How does a protein grip a surface that is partly oily and partly charged? The site on this target, a DUF99 family protein from unclassified Candidatus Bathyarchaeota, combines the hydrophobic side chains of a helix and neighboring strands with acidic and basic groups. A binder has to cover the former without stranding the latter away from water.

The target sequence is: MGITRLRRVKREIRVLGLASRPRDDGYTVVGVVYRGSLWLDGVLALRLGGGEEPTRGIAEAVRASPHHPQIRVILLQDEQLEGLRPDPYGLRREAERPVIALSRQPSWPEPPEGIYAIGFELELGGSRLHVLSVGLRSLEASAVLRASTRRGETTPEALRVAGLIAEAWSKQKT

The starting binder, a nanobody, is: EVQLVESGGGVVQPGGSLRLSCVASRIISGLEVNAWYRQTPGNQRDWLATIIISGSTLYADSVKGRFTVSRDNAKNTVYLQMNSLRPEDTALYYCRDIVRDYWGQGTLVTVSS

Folding the sequences together gives this model.
Amino acid sequence: MGITRLRRVKREIRVLGLASRPRDDGYTVVGVVYRGSLWLDGVLALRLGGGEEPTRGIAEAVRASPHHPQIRVILLQDEQLEGLRPDPYGLRREAERPVIALSRQPSWPEPPEGIYAIGFELELGGSRLHVLSVGLRSLEASAVLRASTRRGETTPEALRVAGLIAEAWSKQKT
Amino acid sequence: EVQLVESGGGVVQPGGSLRLSCVASRIISGLEVNAWYRQTPGNQRDWLATIIISGSTLYADSVKGRFTVSRDNAKNTVYLQMNSLRPEDTALYYCRDIVRDYWGQGTLVTVSS
Repeated sequence: MGITRLRRVKREIRVLGLASRPRDDGYTVVGVVYRGSLWLDGVLALRLGGGEEPTRGIAEAVRASPHHPQIRVILLQDEQLEGLRPDPYGLRREAERPVIALSRQPSWPEPPEGIYAIGFELELGGSRLHVLSVGLRSLEASAVLRASTRRGETTPEALRVAGLIAEAWSKQKT
Repeated sequence: EVQLVESGGGVVQPGGSLRLSCVASRIISGLEVNAWYRQTPGNQRDWLATIIISGSTLYADSVKGRFTVSRDNAKNTVYLQMNSLRPEDTALYYCRDIVRDYWGQGTLVTVSS
């Protein structure tokens, strides 16, 4: 899967943030579609069973979403996935959208043949993050991340809100 | 100061319908992500449904097909339409602003003959 061109990254670029939380023997996965960090457009969710490989199920849910044609980039972050580890290269291929993955500890394997990916570092809100960009050049990935993150924050808004919704899916104490 | 107020609870027969409302005070600039929960004595609050400002929704499997969440942005109000009610739906129903983590005080629904 080659490189995707983003014509000028606008403040309102539509991004999908994916979060997950453990539930019973598996995971609840929530995706939130944002225009940059400004406007909440959509939500999707799926349940993954214990031991279920996450990448194909997530990609199918993303492709089935009515928002798929408008999503320009999928965002992942280790902290918002809480142990679920979708393959960013597989997700790029199967969801047919560029993927930007954020981590405090870089551990991504080399991309499969035919997939463009680049690793780099970026500061968001004073925190240094390791970035894997799959299908976008580093300059474009940086622009997407900055458009998707409110000033002073260290987490893109789509990821933050997806996490809150995923957390809310559980039973709540008073 | 900032309040969510549920209303519309009451006593209904099994098979009946009820519509709950959740109104935010004028101090809240708008509801963006809202959820409904219910609680029986001695238990945690169970999540039922979430709605975002665009109208997209998520439902718990236990209520899919029977409950519908909706919103009226002009009135700053979120609704829960409950159909085909069963005795096990008897609970205190809460609305929540997920982003700001505000809860209403709850409205009681009793389903009994």

Residues are numbered sequentially along each chain, not by an antibody scheme. All structures and effects here come from computation, with no experiment behind them.

At the outset, the binder's CDR2 loop lies against the target's strands around Trp39 to Ala45. Binder residues Val33, Trp47 and Ile98 meet the target helix at Leu164, Ile165, Ala168 and Trp169. Each mutant is compared with the parent sequence, meaning the best design so far.

What happens on mutating the binder's serine 54 to proline, in CDR2?

Result: Predicted affinity falls sharply. Ser54 packs against the target's Asp41 and hydrogen-bonds to its backbone, whereas Pro54 makes no lasting contact and the binder adopts a different pose. Proline's ring restricts the backbone, which may distort this loop.

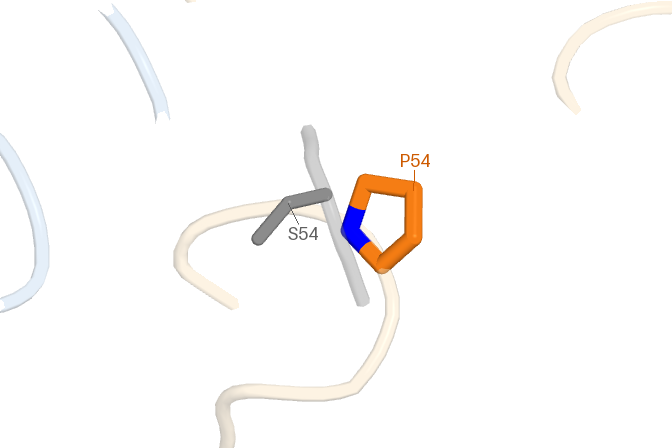
Serine 54 to proline, with the old binder laid onto the new pose and no target residue close enough to draw; close-ups show old side chains in gray, new ones in orange and target residues in blue. Only one of the repeated predictions is pictured each time, with dashes for its possible hydrogen bonds; the text counts only contacts that most of the models share.

What follows from changing asparagine 34 to alanine, in the binder's CDR1?

Result: The mutant scores above the parent sequence and replaces it. Neither residue touches the target consistently, so contacts do not explain the gain.

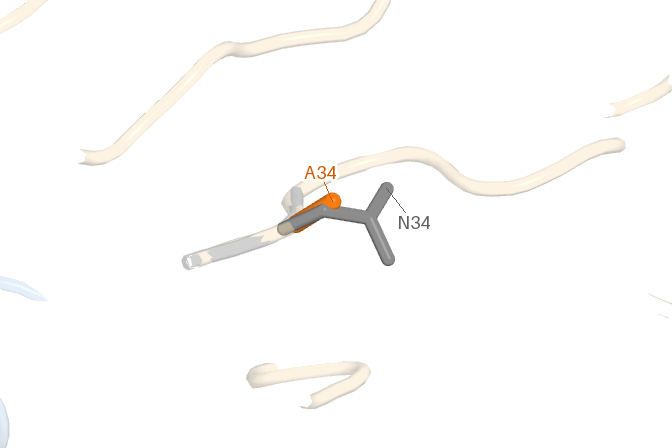
Asparagine 34 to alanine, with no target residue near enough to draw.

How does the binder respond to leucine 58 to serine, in CDR2?

Result: It scores far below the parent sequence. Leu58 rests on the target's Val43, Leu44, Ala45 and Trp169, spanning strand and helix. With serine, no reliable pose emerges; a small polar group probably cannot cover this hydrophobic patch.

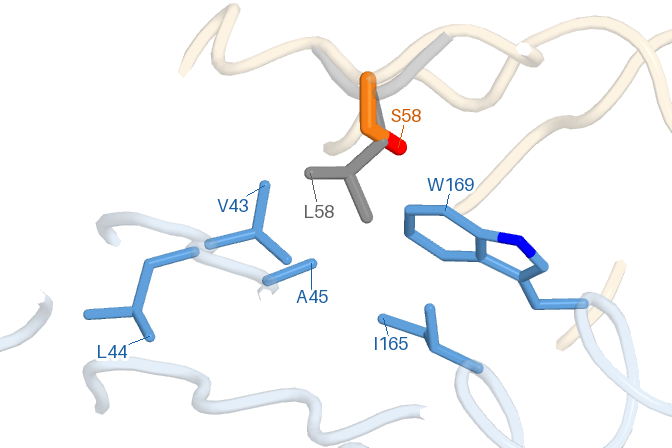
Leucine 58 to serine, laid onto the parent's pose, beside target Val43, Leu44, Ala45, Ile165 and Trp169.

What is the effect of isoleucine 53 to valine, also in CDR2?

Result: Predicted affinity is essentially unchanged, and the parent sequence stays. Both side chains only graze the target's Leu40, so the lost carbon seems to matter little. A new hydrogen bond from binder Asp46 to the backbone of target Lys173 brings no net gain.

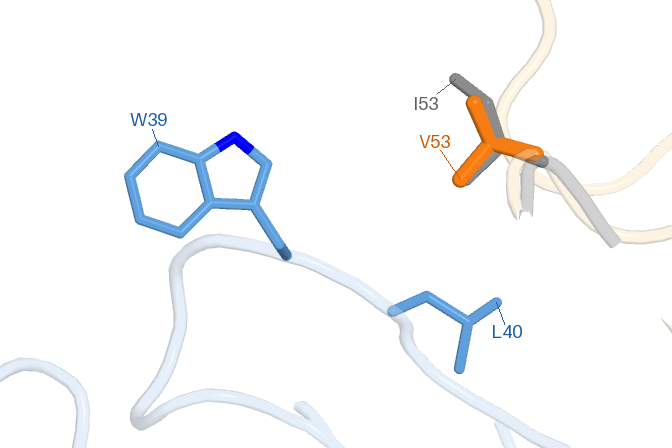
Isoleucine 53 to valine, near target Trp39 and Leu40.

How does leucine 58 to methionine fare?

Result: Predicted affinity falls a long way. Met58 keeps the target's Trp169 and reaches Ile165, but gives up Val43, Leu44 and Ala45 as the pose shifts. Binder Asp46 gains a salt bridge to target Lys173, and the backbone of binder Val99 a hydrogen bond to target Arg160, without making up the loss. Hydrophobicity alone appears insufficient here: leucine's branched shape may matter too.

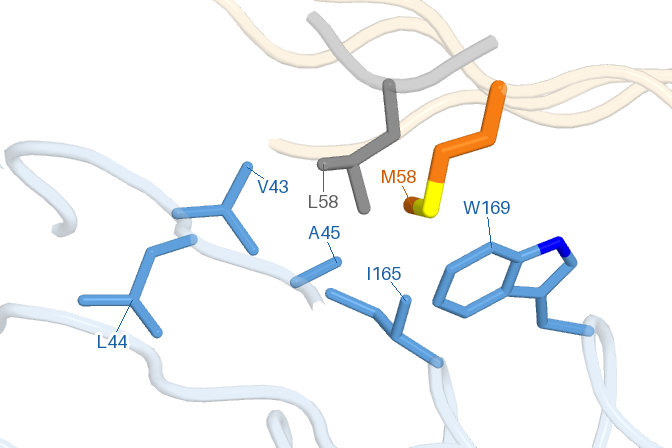
Leucine 58 to methionine, among target Val43, Leu44, Ala45, Ile165 and Trp169.

What does isoleucine 98 to glutamate do in the binder's CDR3?

Result: This mutant lands far below the parent sequence. Ile98 packs against the target's Leu164, while Glu98 only brushes Leu164 and Ala168, and binder Leu58 loses target Val43. A carboxylate is costly to draw out of water, and this nonpolar stretch of helix likely offers nothing in return.

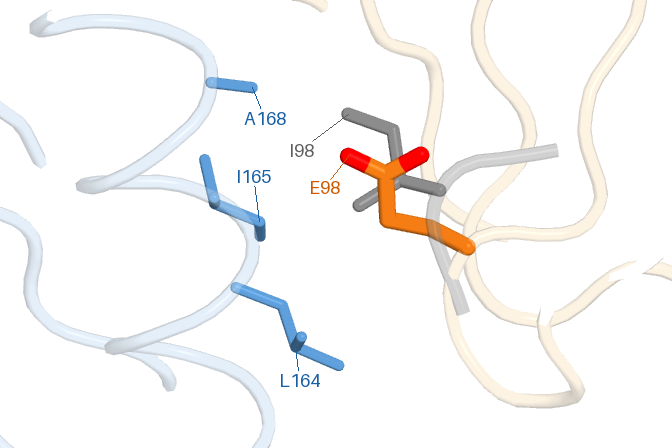
Isoleucine 98 to glutamate, beside target Leu164, Ile165 and Ala168.

What comes of leucine 58 to glutamine?

Result: Predicted affinity falls steeply. Leucine's packing on the target's Val43 to Ala45 and Trp169 gives way to no dependable pose. Glutamine is of similar size, but its polar amide is probably a poor match for this patch.

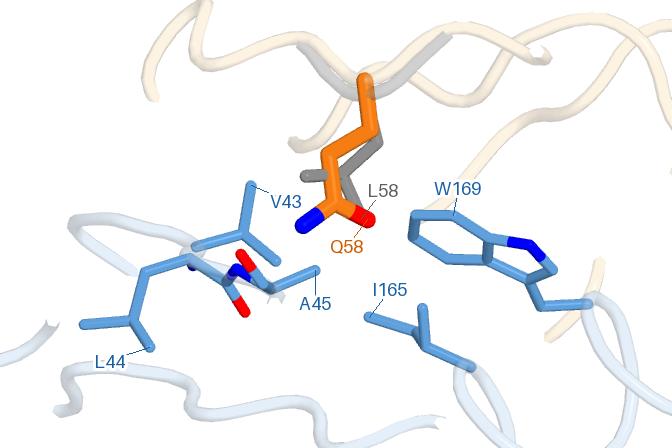
Leucine 58 to glutamine, laid onto the parent's pose, with target Val43, Leu44, Ala45, Ile165 and Trp169.

What happens with isoleucine 52 to valine, in CDR2?

Result: Predicted affinity rises, and this mutant becomes the parent sequence. Val52 keeps isoleucine's contacts with the target's Leu40 and Val43 but drops Gly42. Target Val43 now meets binder Ser56 instead of Leu58, and binder Asp46 hydrogen-bonds to the backbone of target Lys173. The shorter side chain may let the loop settle better, even though binder Glu32 comes near the like-charged Glu157 of the target.

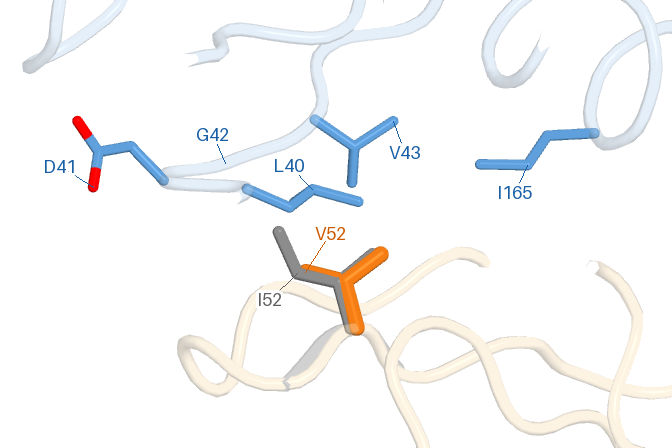
Isoleucine 52 to valine, with target Leu40, Asp41, Gly42, Val43 and Ile165.

How does serine 56 to threonine, in the same loop, compare?

Result: It scores level with the parent sequence, which is retained. Either residue packs on the target's Val43, although in the mutant binder Ser54 no longer packs on target Asp41. There seems to be room for an extra methyl group, but no reward for it.

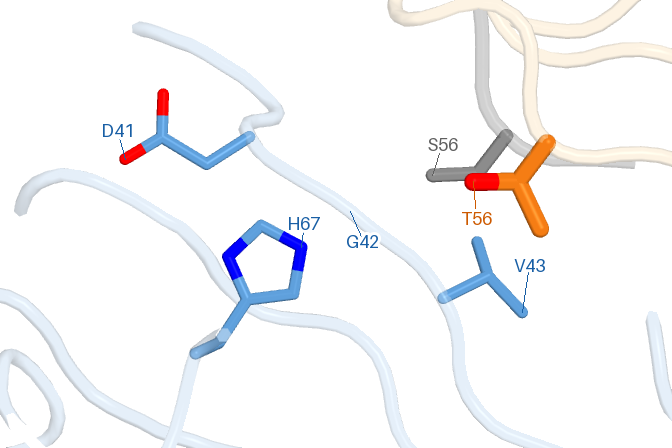
Serine 56 to threonine, near target Asp41, Gly42, Val43 and His67.

What does serine 54 to proline do now that the binder carries Ala34 and Val52?

Result: Again, predicted affinity falls heavily. Position 54 loses its hydrogen bond and packing with the target's Asp41, though binder Ile53 picks up contact there. Binder Glu32 also loses target Tyr34 and Leu40, and binder Asp46 its bond to target Lys173, suggesting a disturbance that spreads beyond the loop.

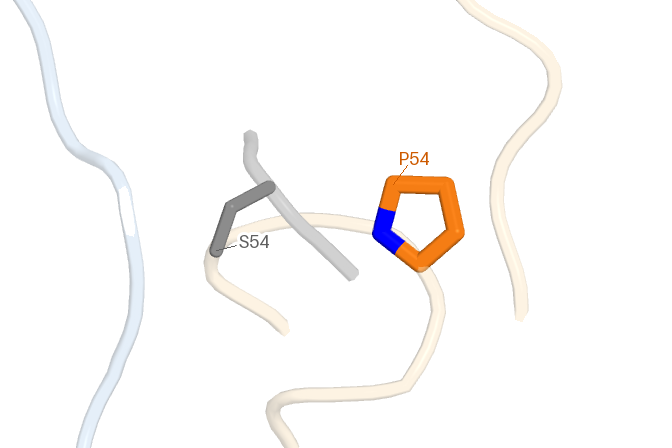
Serine 54 to proline, with the old binder laid onto the new pose and no target residue within drawing range.

And what about serine 54 to alanine?

Result: Predicted affinity holds steady, and the parent sequence is kept. Ala54 still packs on the target's Asp41 but lacks serine's hydrogen bond. That bond therefore looks dispensable, and proline's penalty more likely comes from its effect on the backbone.

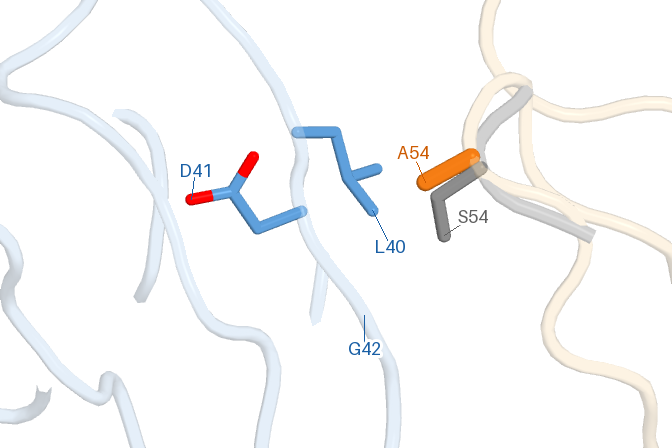
Serine 54 to alanine, beside target Leu40, Asp41 and Gly42.

Where does leucine 58 to tyrosine leave the binder?

Result: The mutant scores far below the parent sequence. In this parent Leu58 packs on the target's Ala45; with tyrosine, the pose becomes uncertain. The large, flat ring may not fit the space that leucine occupies.

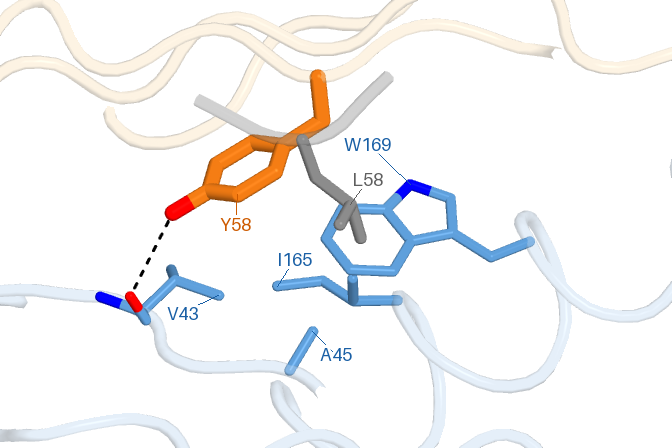
Leucine 58 to tyrosine, with target Val43, Ala45, Ile165 and Trp169.

What is the outcome of isoleucine 98 to methionine?

Result: Predicted affinity rises, and the mutation is carried forward. Met98 packs on the target's Leu164, as isoleucine does. Elsewhere, binder Glu32 gains a salt bridge to target Arg150 and binder Thr50 meets target Ile165, while binder Asp46 and Val99 lose their respective contacts with target Lys173 and Val161. A flexible nonpolar chain may preserve the helix contact while letting the binder reseat.

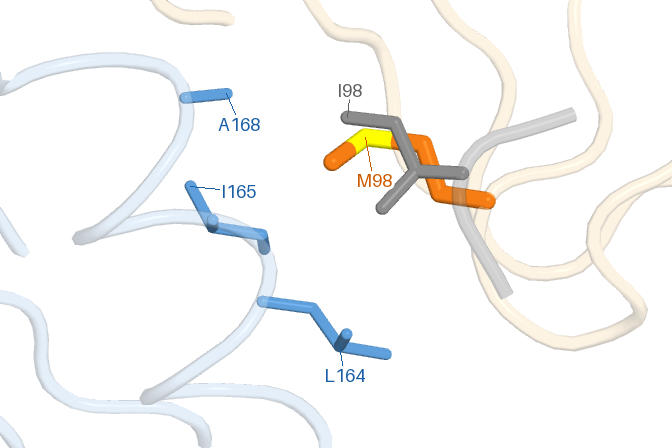
Isoleucine 98 to methionine, beside target Leu164, Ile165 and Ala168.

How does the design take serine 56 to arginine?

Result: There is a large fall in predicted affinity. Arg56 keeps serine's packing on the target's Val43 and adds a hydrogen bond to its backbone. However, the pose shifts, and binder Glu32 loses target Tyr34, Leu40 and Arg150. Accommodating the long, charged side chain apparently costs more than the new bond returns.

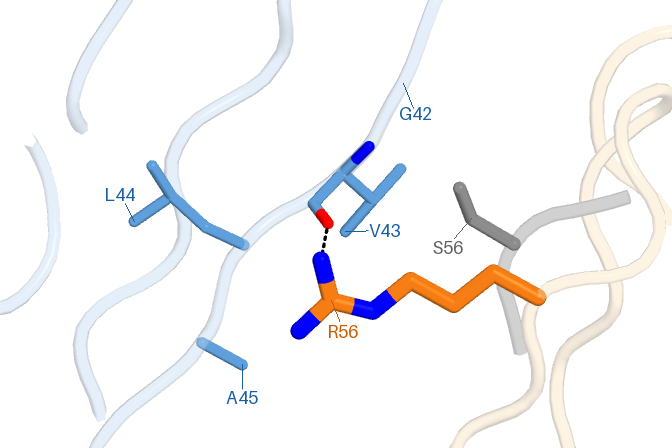
Serine 56 to arginine, along target Gly42, Val43, Leu44 and Ala45.

What follows from serine 54 to tyrosine?

Result: The mutant scores below the parent sequence. Tyr54 spreads over the target's Trp39, Leu40 and Asp41, without serine's hydrogen bond. Binder Glu32 stops packing on target Tyr34 and Leu40, and binder Thr50 on target Ile165. Since alanine is tolerated, the ring's bulk is a likelier cause than the missing bond.

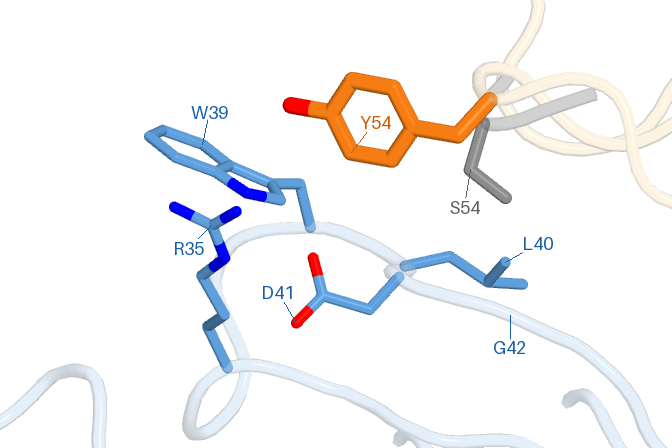
Serine 54 to tyrosine, near target Arg35, Trp39, Leu40, Asp41 and Gly42.

The best design combines asparagine 34 to alanine, isoleucine 52 to valine and isoleucine 98 to methionine. It scores far above the starting binder, and its interface is predicted with confidence.

Its sequence is: EVQLVESGGGVVQPGGSLRLSCVASRIISGLEVAAWYRQTPGNQRDWLATIVISGSTLYADSVKGRFTVSRDNAKNTVYLQMNSLRPEDTALYYCRDMVRDYWGQGTLVTVSS

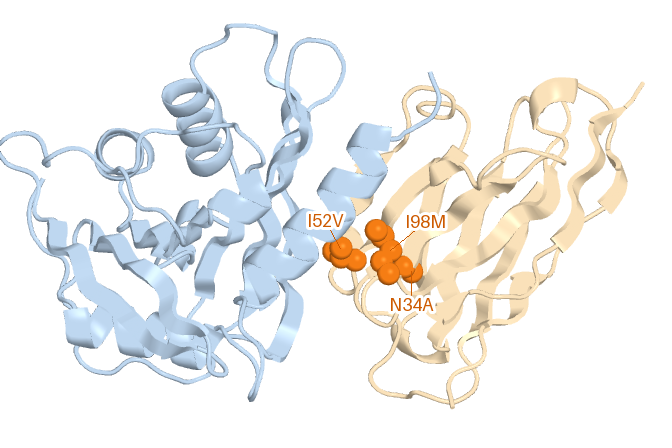
The final complex, with the target in pale blue, the binder in pale orange and side chains that differ from the start as orange spheres.

So what does this target want? The predictions favor a hydrophobic center of well-fitted binder side chains: leucine at 58 against the target's Ala45 and Trp169, valine at 52 against Leu40 and Val43, and methionine at 98 against Leu164. They also favor small residues at binder positions 54 and 56, beside the target's Asp41 and Val43, and alanine over asparagine at 34.

Other modelled contacts are untested by mutation. Binder Val33 and Thr50 cover target Ile165, and binder Trp47 lies on target Ala168, Trp169 and Gln172. Salt bridges join binder Glu32 to target Arg150 and binder Asp61 to target Arg47.

The predictions argue against replacing the binder's Leu58, placing an acid at 98, or using proline or a bulky ring at 54 or arginine at 56. An added contact is expected to help only if the rest of the interface stays well seated.